The target is the hotdog fold thioesterase from Enteractinococcus helveticum.

Target sequence: MSHALGVSDTTRTTSPTDVRRGNFGPNDHPAWGHDRASEWLGVTITEYAPGYAKGHMPVREDMLNGFNIAHGGMVFALADSIFAWTCNSPDGDGSTITVAQGADINFVSSPQLGTILTATGHLRASTGRSGLYDITVIDDQGNLVAEFRGRSRTIPNPNR

Starting binder: SMSPEHRARKRKNMEVLLSMFKKKYEELEAAGSKGISEKKYEARLASYKDEIEILEEMLERLFG

Folding the sequences together gives this model.
Amino acid sequence: MSHALGVSDTTRTTSPTDVRRGNFGPNDHPAWGHDRASEWLGVTITEYAPGYAKGHMPVREDMLNGFNIAHGGMVFALADSIFAWTCNSPDGDGSTITVAQGADINFVSSPQLGTILTATGHLRASTGRSGLYDITVIDDQGNLVAEFRGRSRTIPNPNR
Amino acid sequence: SMSPEHRARKRKNMEVLLSMFKKKYEELEAAGSKGISEKKYEARLASYKDEIEILEEMLERLFG
């Protein structure tokens, strides 16, 4: 990564030296307690930085809709989980939290059982306490599954 | 600290992912670079291998 300036630099808030890489569970974030929904989904976060997060989720049998493809709600929930990590860096001081104020999703393709979905989130813009984020979901063949846009609001952390 | 129920679910989630990444790796290796560039093929294999190694290490460290 150090060999290619700008490879992952899609915004000024994401640089190679800021990105944490690893295998983080949804409960490894210091800003919240147990994210039981993301744990149930089986979300794993593999990268994060201020305004950036990346993670994946398997499509399990208990996520299928009546047409035997991944339920759109499950795809939305994955994107929403990554949205929360994108908005809330684990490296922050914890004095604030950033919560969802609104979101929309556009579904592009229908993931099958056994697909591993990858969601990548990026801060698009922020003004005061408001933020705009894009989360892109792809399958393990690199095909676009969904585009998620989230609006956020930053508030004092109620647990501080 | 993690409750026994949460610990068990974390282990199961990791085991499911490990099995799936291993299957994806084996399928891609057997199929070869058909339909994608050699660079993309090699990168995809490496990505699956990295995930497998991380999961195996974490499973051993946390639950071994």

Everything said here about binding comes from computed structures and predicted outcomes, not from measurements.

The first step made two replacements in the binder's first helix, K10E and L17V. K10 had only grazed the target's D28, while L17 had rested against the target's H56 and P58. The variant ranked lower than the starting binder, which remained the working design. No reliable binding arrangement was predicted. Valine may have been too short to fill the leucine's place, or glutamate may have been repelled by D28.

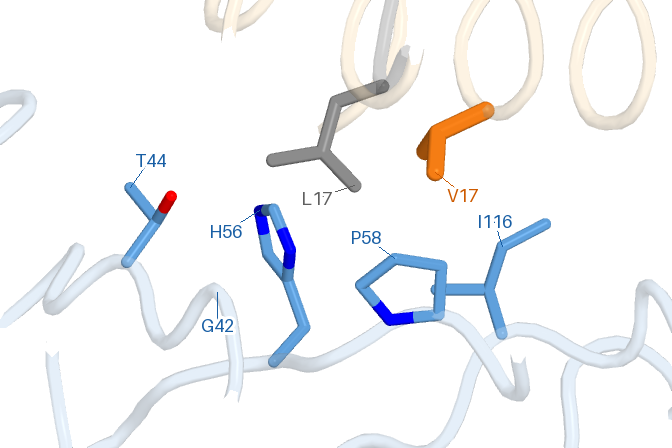
L17V near target residues T44, H56 and P58, with the old side chain in gray, the new one in orange and the target's residues in blue. Here and below, any dashes link polar atoms that lie close in one sampled model; the text follows the consensus of the predictions, so the two can differ.

L17R and K24R came next, both in the first helix. Besides the leucine on H56 and P58, this replaced a lysine that hydrogen-bonded to the backbone of the target's G114, lay against I116 and D140, and formed a salt bridge with D140. The pair came out behind in the prediction and was dropped. Its placement on the target was uncertain. Arginine may have brought unwelcome charge to position 17 or too broad a tip to position 24.

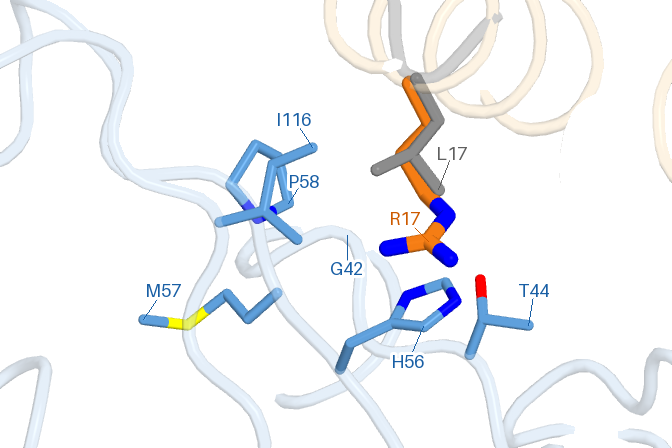
L17R laid onto the earlier design's pose, near target residues T44, H56 and P58.

M20R changed a first-helix methionine that nestled against the target's P58, G114 and I116. This replacement was expected to hurt and was not kept. The prediction found no convincing complex. Proline and isoleucine offer a nonpolar surface, which probably could not compensate a charged group for the water it would have to shed.

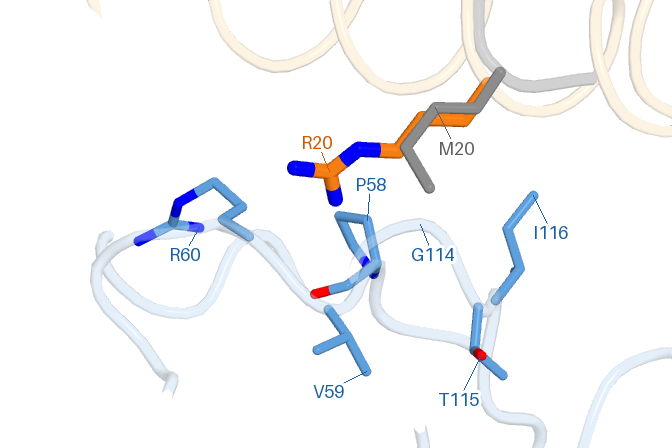
M20R laid onto the earlier design's pose, near target residues P58, G114 and I116.

The next step combined K24Q with Y48R. K24 held the salt bridge to the target's D140, and Y48, in the second helix, hydrogen-bonded to the backbone of that same aspartate. The variant ranked worse and was set aside. It had no dependable pose. Both approaches to D140 had changed at once, and the new arginine apparently could not make up for what was removed.

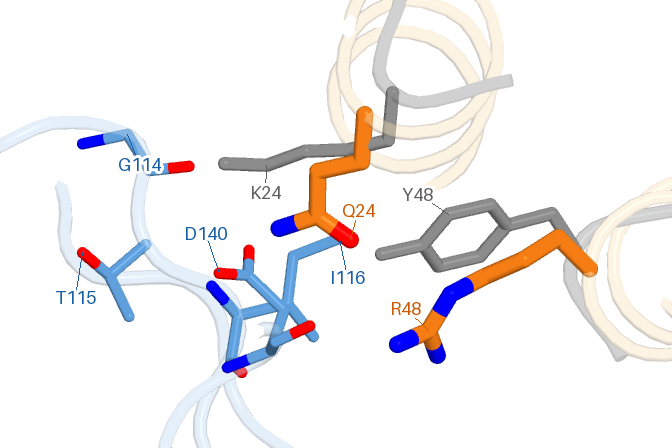
K24Q and Y48R laid onto the earlier design's pose, near target residues G114, I116 and D140.

L17F and K24F put aromatic rings in place of the leucine on the target's H56 and P58 and the lysine on G114, I116 and D140. The working design stayed ahead in the prediction. The variant could not be placed with confidence. Phenylalanine can form neither the lysine's hydrogen bond nor its salt bridge, which could explain the result whatever the ring at position 17 did.

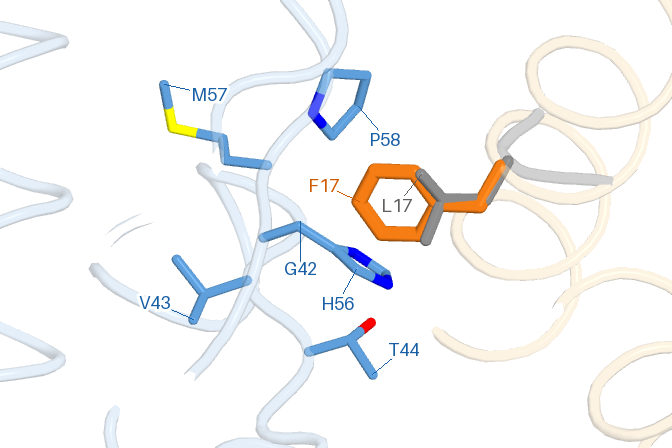
L17F laid onto the earlier design's pose, near target residues T44, H56 and P58.

L17Y was then paired with L55A, which shortened a second-helix leucine that just brushed the target's N23. L17 had been lying on H56 and P58. This combination ranked lower and was discarded. Again the binder's position was unresolved. Tyrosine may have crowded the site, though L17 was never replaced alone, so the case for leucine there remained indirect.

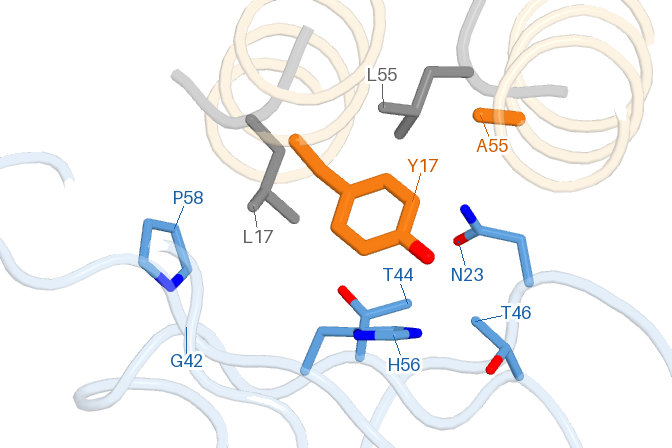
L17Y and L55A with target residues N23, T44, H56 and P58.

M58D replaced a second-helix methionine that made only slight contact with the target's N23. It came out ahead in the prediction and became the working design. The aspartate sat against N23 and hydrogen-bonded to both its backbone and its side chain. Elsewhere, the binder's M14 gained contact with N23, L17 with the target's T44 and Y48 with D140, while N13 lost a hydrogen bond to the backbone of E39. A short hydrogen-bond acceptor probably suited this polar loop better than a long, greasy chain.

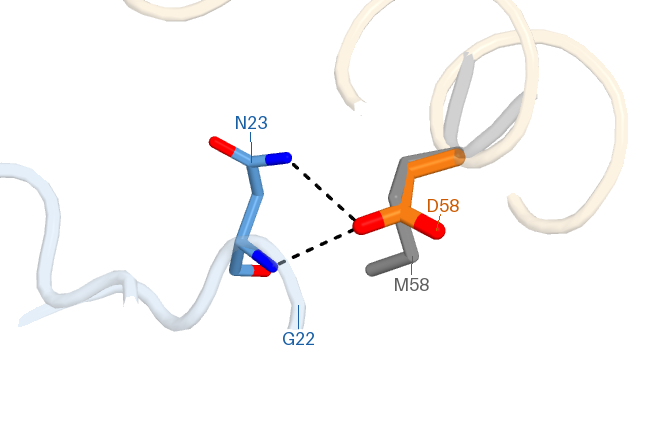
M58D beside target residues G22 and N23, with the old binder laid onto the new pose.

F21W enlarged a first-helix ring that lay on the target's H56 and I116. The variant ranked higher, and the tryptophan was carried forward. W21 kept those partners and also reached D140, while the binder's L17 moved off T44 and P58 and onto I116. The broader ring likely covered more of the target's surface between the partners of the two helices.

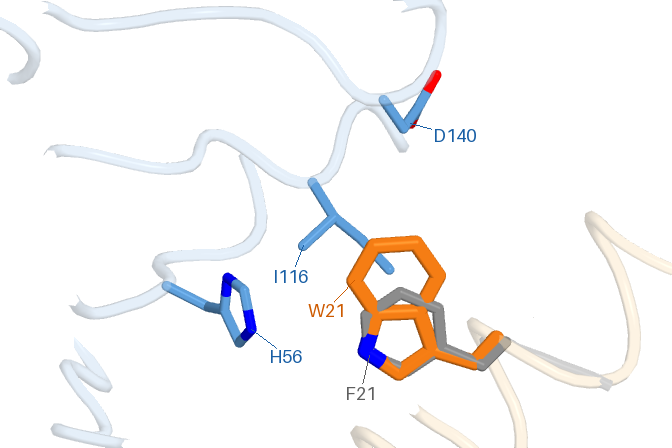
F21W with target residues H56, I116 and D140, the old binder laid onto the new pose.

L55Q altered the second-helix leucine, which by now rested on the target's N23. The prediction put it behind, so leucine stayed. Glutamine hydrogen-bonded to N23, but the binder's D58 lost its bond to that side chain. L17 picked up the target's T44 and I54 its R21. The glutamine may simply have competed with D58, a reminder that a new hydrogen bond can come at a neighbor's expense.

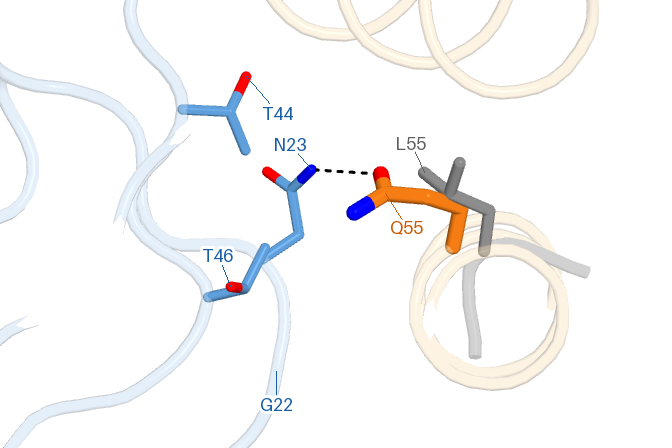
L55Q near target residues G22, N23, T44 and T46.

L55R exchanged the same leucine on the target's N23 for a long, charged residue. It ranked worse and was not adopted. The arginine lay against the target's T46 instead, and the binder shifted: L17 left I116, W21 left H56, and E51 lost its hydrogen bond to H56. Taken with the glutamine result, this suggested that a compact nonpolar side chain here supported the surrounding contacts better than a longer polar one.

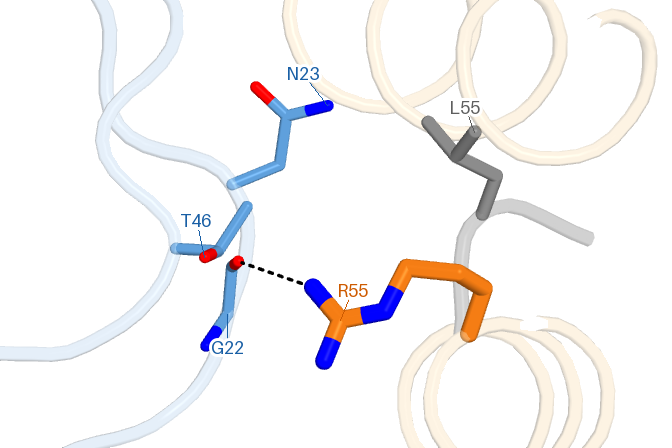
L55R near target residues G22, N23 and T46.

Near the start of the first helix, H6R replaced a histidine that was then touching the target's N27. The change was expected to hurt, and histidine was retained. The arginine lay against the target's H34 and hydrogen-bonded to it. These contacts looked reasonable and did not explain the lower ranking.

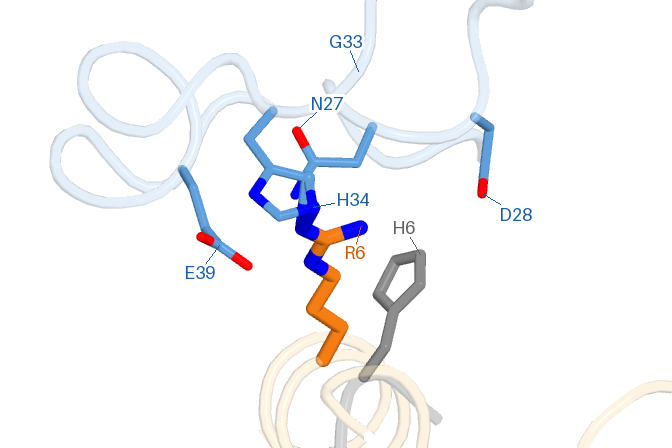
H6R near target residues N27, D28, H34 and E39.

K24M tested the lysine alone, with its bond to the target's G114 backbone, its contact with I116 and its salt bridge to D140. The variant fell far behind in the prediction and was rejected. No trustworthy pose emerged. Methionine resembles lysine's hydrocarbon stem but lacks the charged, hydrogen-bonding tip, so that tip was probably an important anchor.

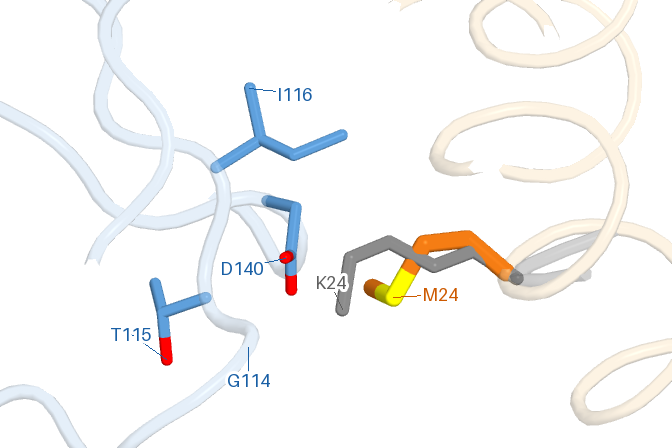
K24M laid onto the earlier design's pose, near target residues G114, I116 and D140.

K24H offered a polar ring to the same target residues, G114, I116 and D140. It ranked lower, so lysine remained. Histidine kept the backbone bond to G114 and still lay against I116 and D140, but an ordinary hydrogen bond replaced the salt bridge. The binder's H6 also engaged H34, and L17 touched T44. Hydrogen bonding seemed enough to preserve a pose, but mostly neutral histidine likely attracted D140 less than lysine did.

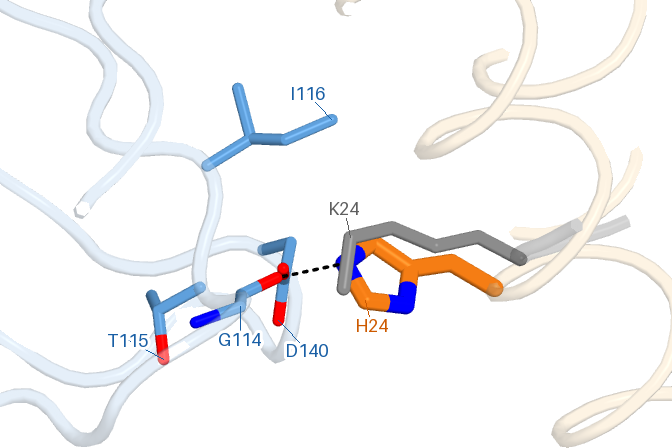
K24H with target residues G114, I116 and D140.

M20Y and Y48R were tried together. M20 had covered the target's P58, G114 and I116, and Y48 had both leaned on D140 and bonded to its backbone. The pair ranked far worse and went no further. The complex could not be modelled with confidence. A rigid tyrosine may have fitted poorly where methionine could bend, or the loss of the ring at position 48 may have been responsible.

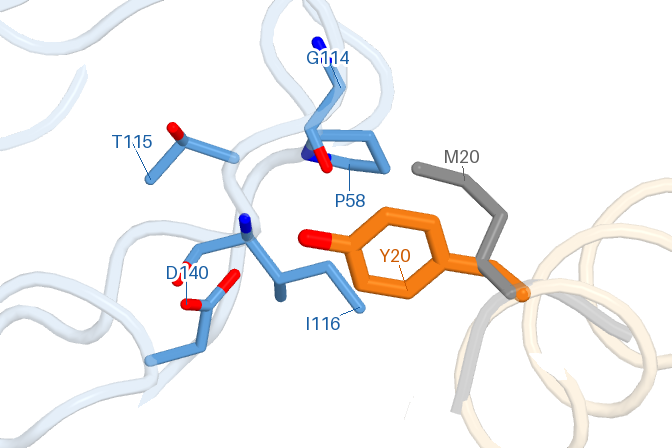
M20Y laid onto the earlier design's pose, near target residues P58, G114 and I116.

M14L and I54W changed one residue in each helix. M14 had rested on the target's N23, whereas I54 had scarcely reached G22 and N23. The variant came out far ahead in the prediction and became the working design. L14 kept the contact with N23, and W54 lay against the target's R21 and G22. The binder's H6, N13 and L17 gained contact with H34, G42 and T44 respectively, while L17 left I116 and K10 lost a bond to the N23 backbone. A broad indole can lie well along an arginine and the exposed backbone of a glycine, which offered a plausible explanation, but neither replacement was tested separately.

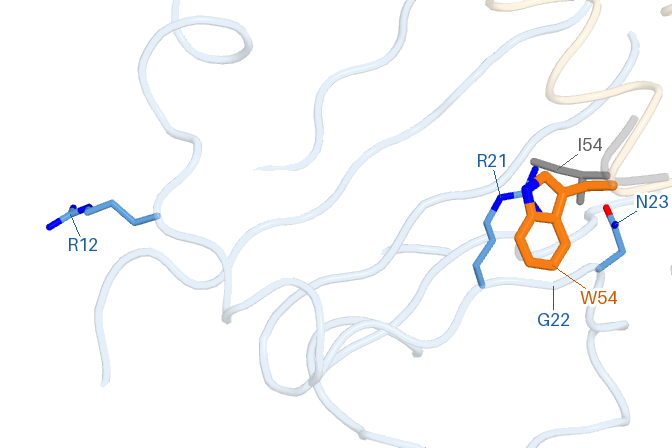
I54W near target residues R21, G22 and N23.

K24R was next combined with R44E. K24 still engaged the target's G114, I116 and D140, while the binder's R44, in the second helix, lay against Q141 and bonded to its backbone. This variant ranked far lower and was abandoned. It yielded no credible pose. Glutamate cannot donate the arginine's hydrogen bond and may have been repelled by nearby D140. Alternatively, position 24 may have needed lysine's shape as well as its charge.

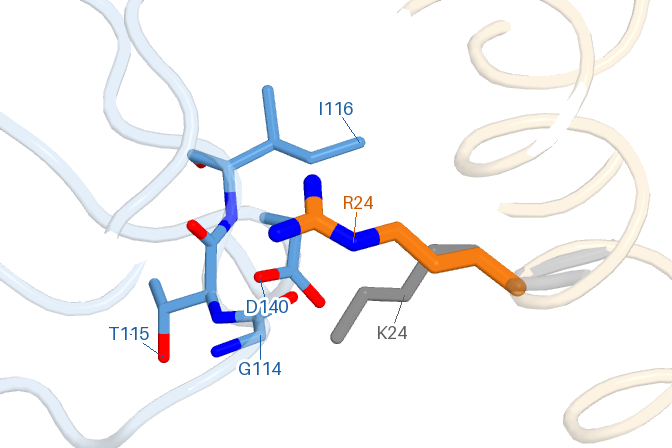
K24R laid onto the earlier design's pose, near target residues G114, I116 and D140.

E51H replaced a second-helix glutamate that formed a salt bridge with the target's R21 and both touched and hydrogen-bonded to H56. It was expected to hurt greatly, and the working design was kept. The prediction no longer settled on a pose. Losing the negative charge opposite R21 was a likely cause, though the ring may also have fitted badly.

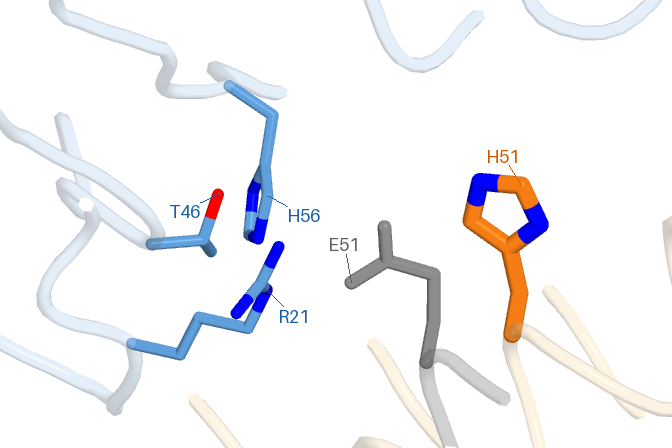
E51H with target residues R21, T46 and H56.

E51D shortened that same glutamate between the target's R21 and H56 while keeping its charge. The variant ranked about the same, and glutamate stayed. Aspartate preserved the salt bridge to R21 but no longer reached H56. The binder's N13 traded its contacts with G42 and T44 for a bond to the E39 backbone. Set beside the histidine result, this suggested that pairing with R21 mattered more than reaching H56.

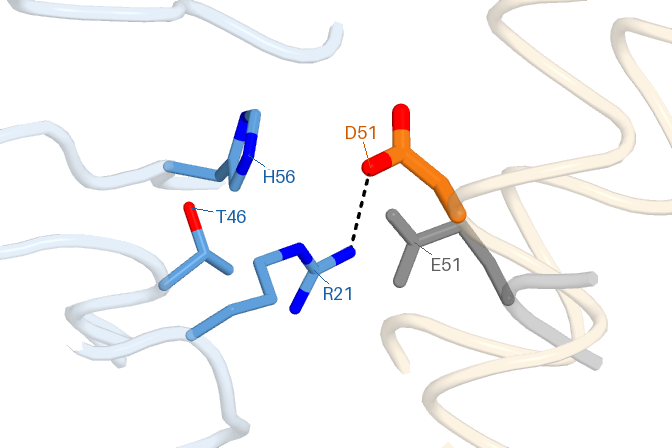
E51D with target residues R21, T46 and H56.

The best design overall carried M14L, F21W, I54W and M58D. It ranked far better than the starting binder, and its interface was predicted with confidence.

Final binder: SMSPEHRARKRKNLEVLLSMWKKKYEELEAAGSKGISEKKYEARLASYKDEIEWLEEDLERLFG

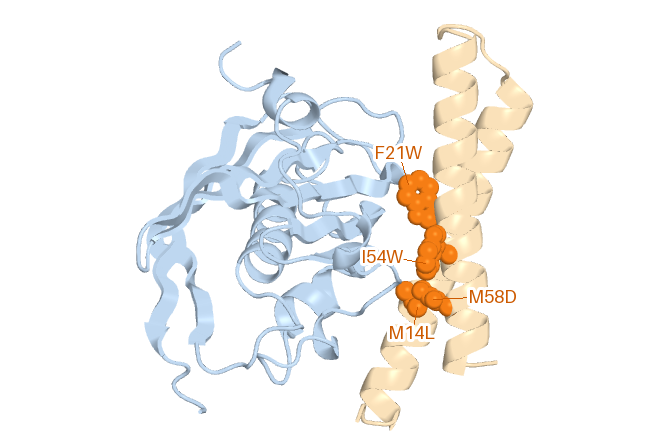
The whole final complex, with the target in pale blue, the binder in pale orange and the side chains that differ from the start as orange spheres.

Along the binder's first helix, the predictions favor a nonpolar stretch followed by a charged anchor: leucine at 17 against the target's T44 and P58, methionine at 20 on P58, G114 and I116, tryptophan at 21 across H56, I116 and D140, and lysine at 24 bonding to G114 and D140. Y48 and R44 of the binder add contacts with the target's D140 and Q141, although they, like L17, were only ever changed alongside other residues.

At the target's loop from R21 to N23, the predictions favor an acid of either length at binder position 51 to pair with R21, leucine at 55, and aspartate at 58 to hydrogen-bond with N23. They also favor tryptophan at 54 and leucine at 14, judged as a pair.

They disfavor removing the charge at binder positions 24 or 51, placing arginine at 6 or 20, and putting a long polar side chain at 55. The modelled gains came from improving loose contacts and enlarging a ring that already fitted, while leaving the charged anchors in place.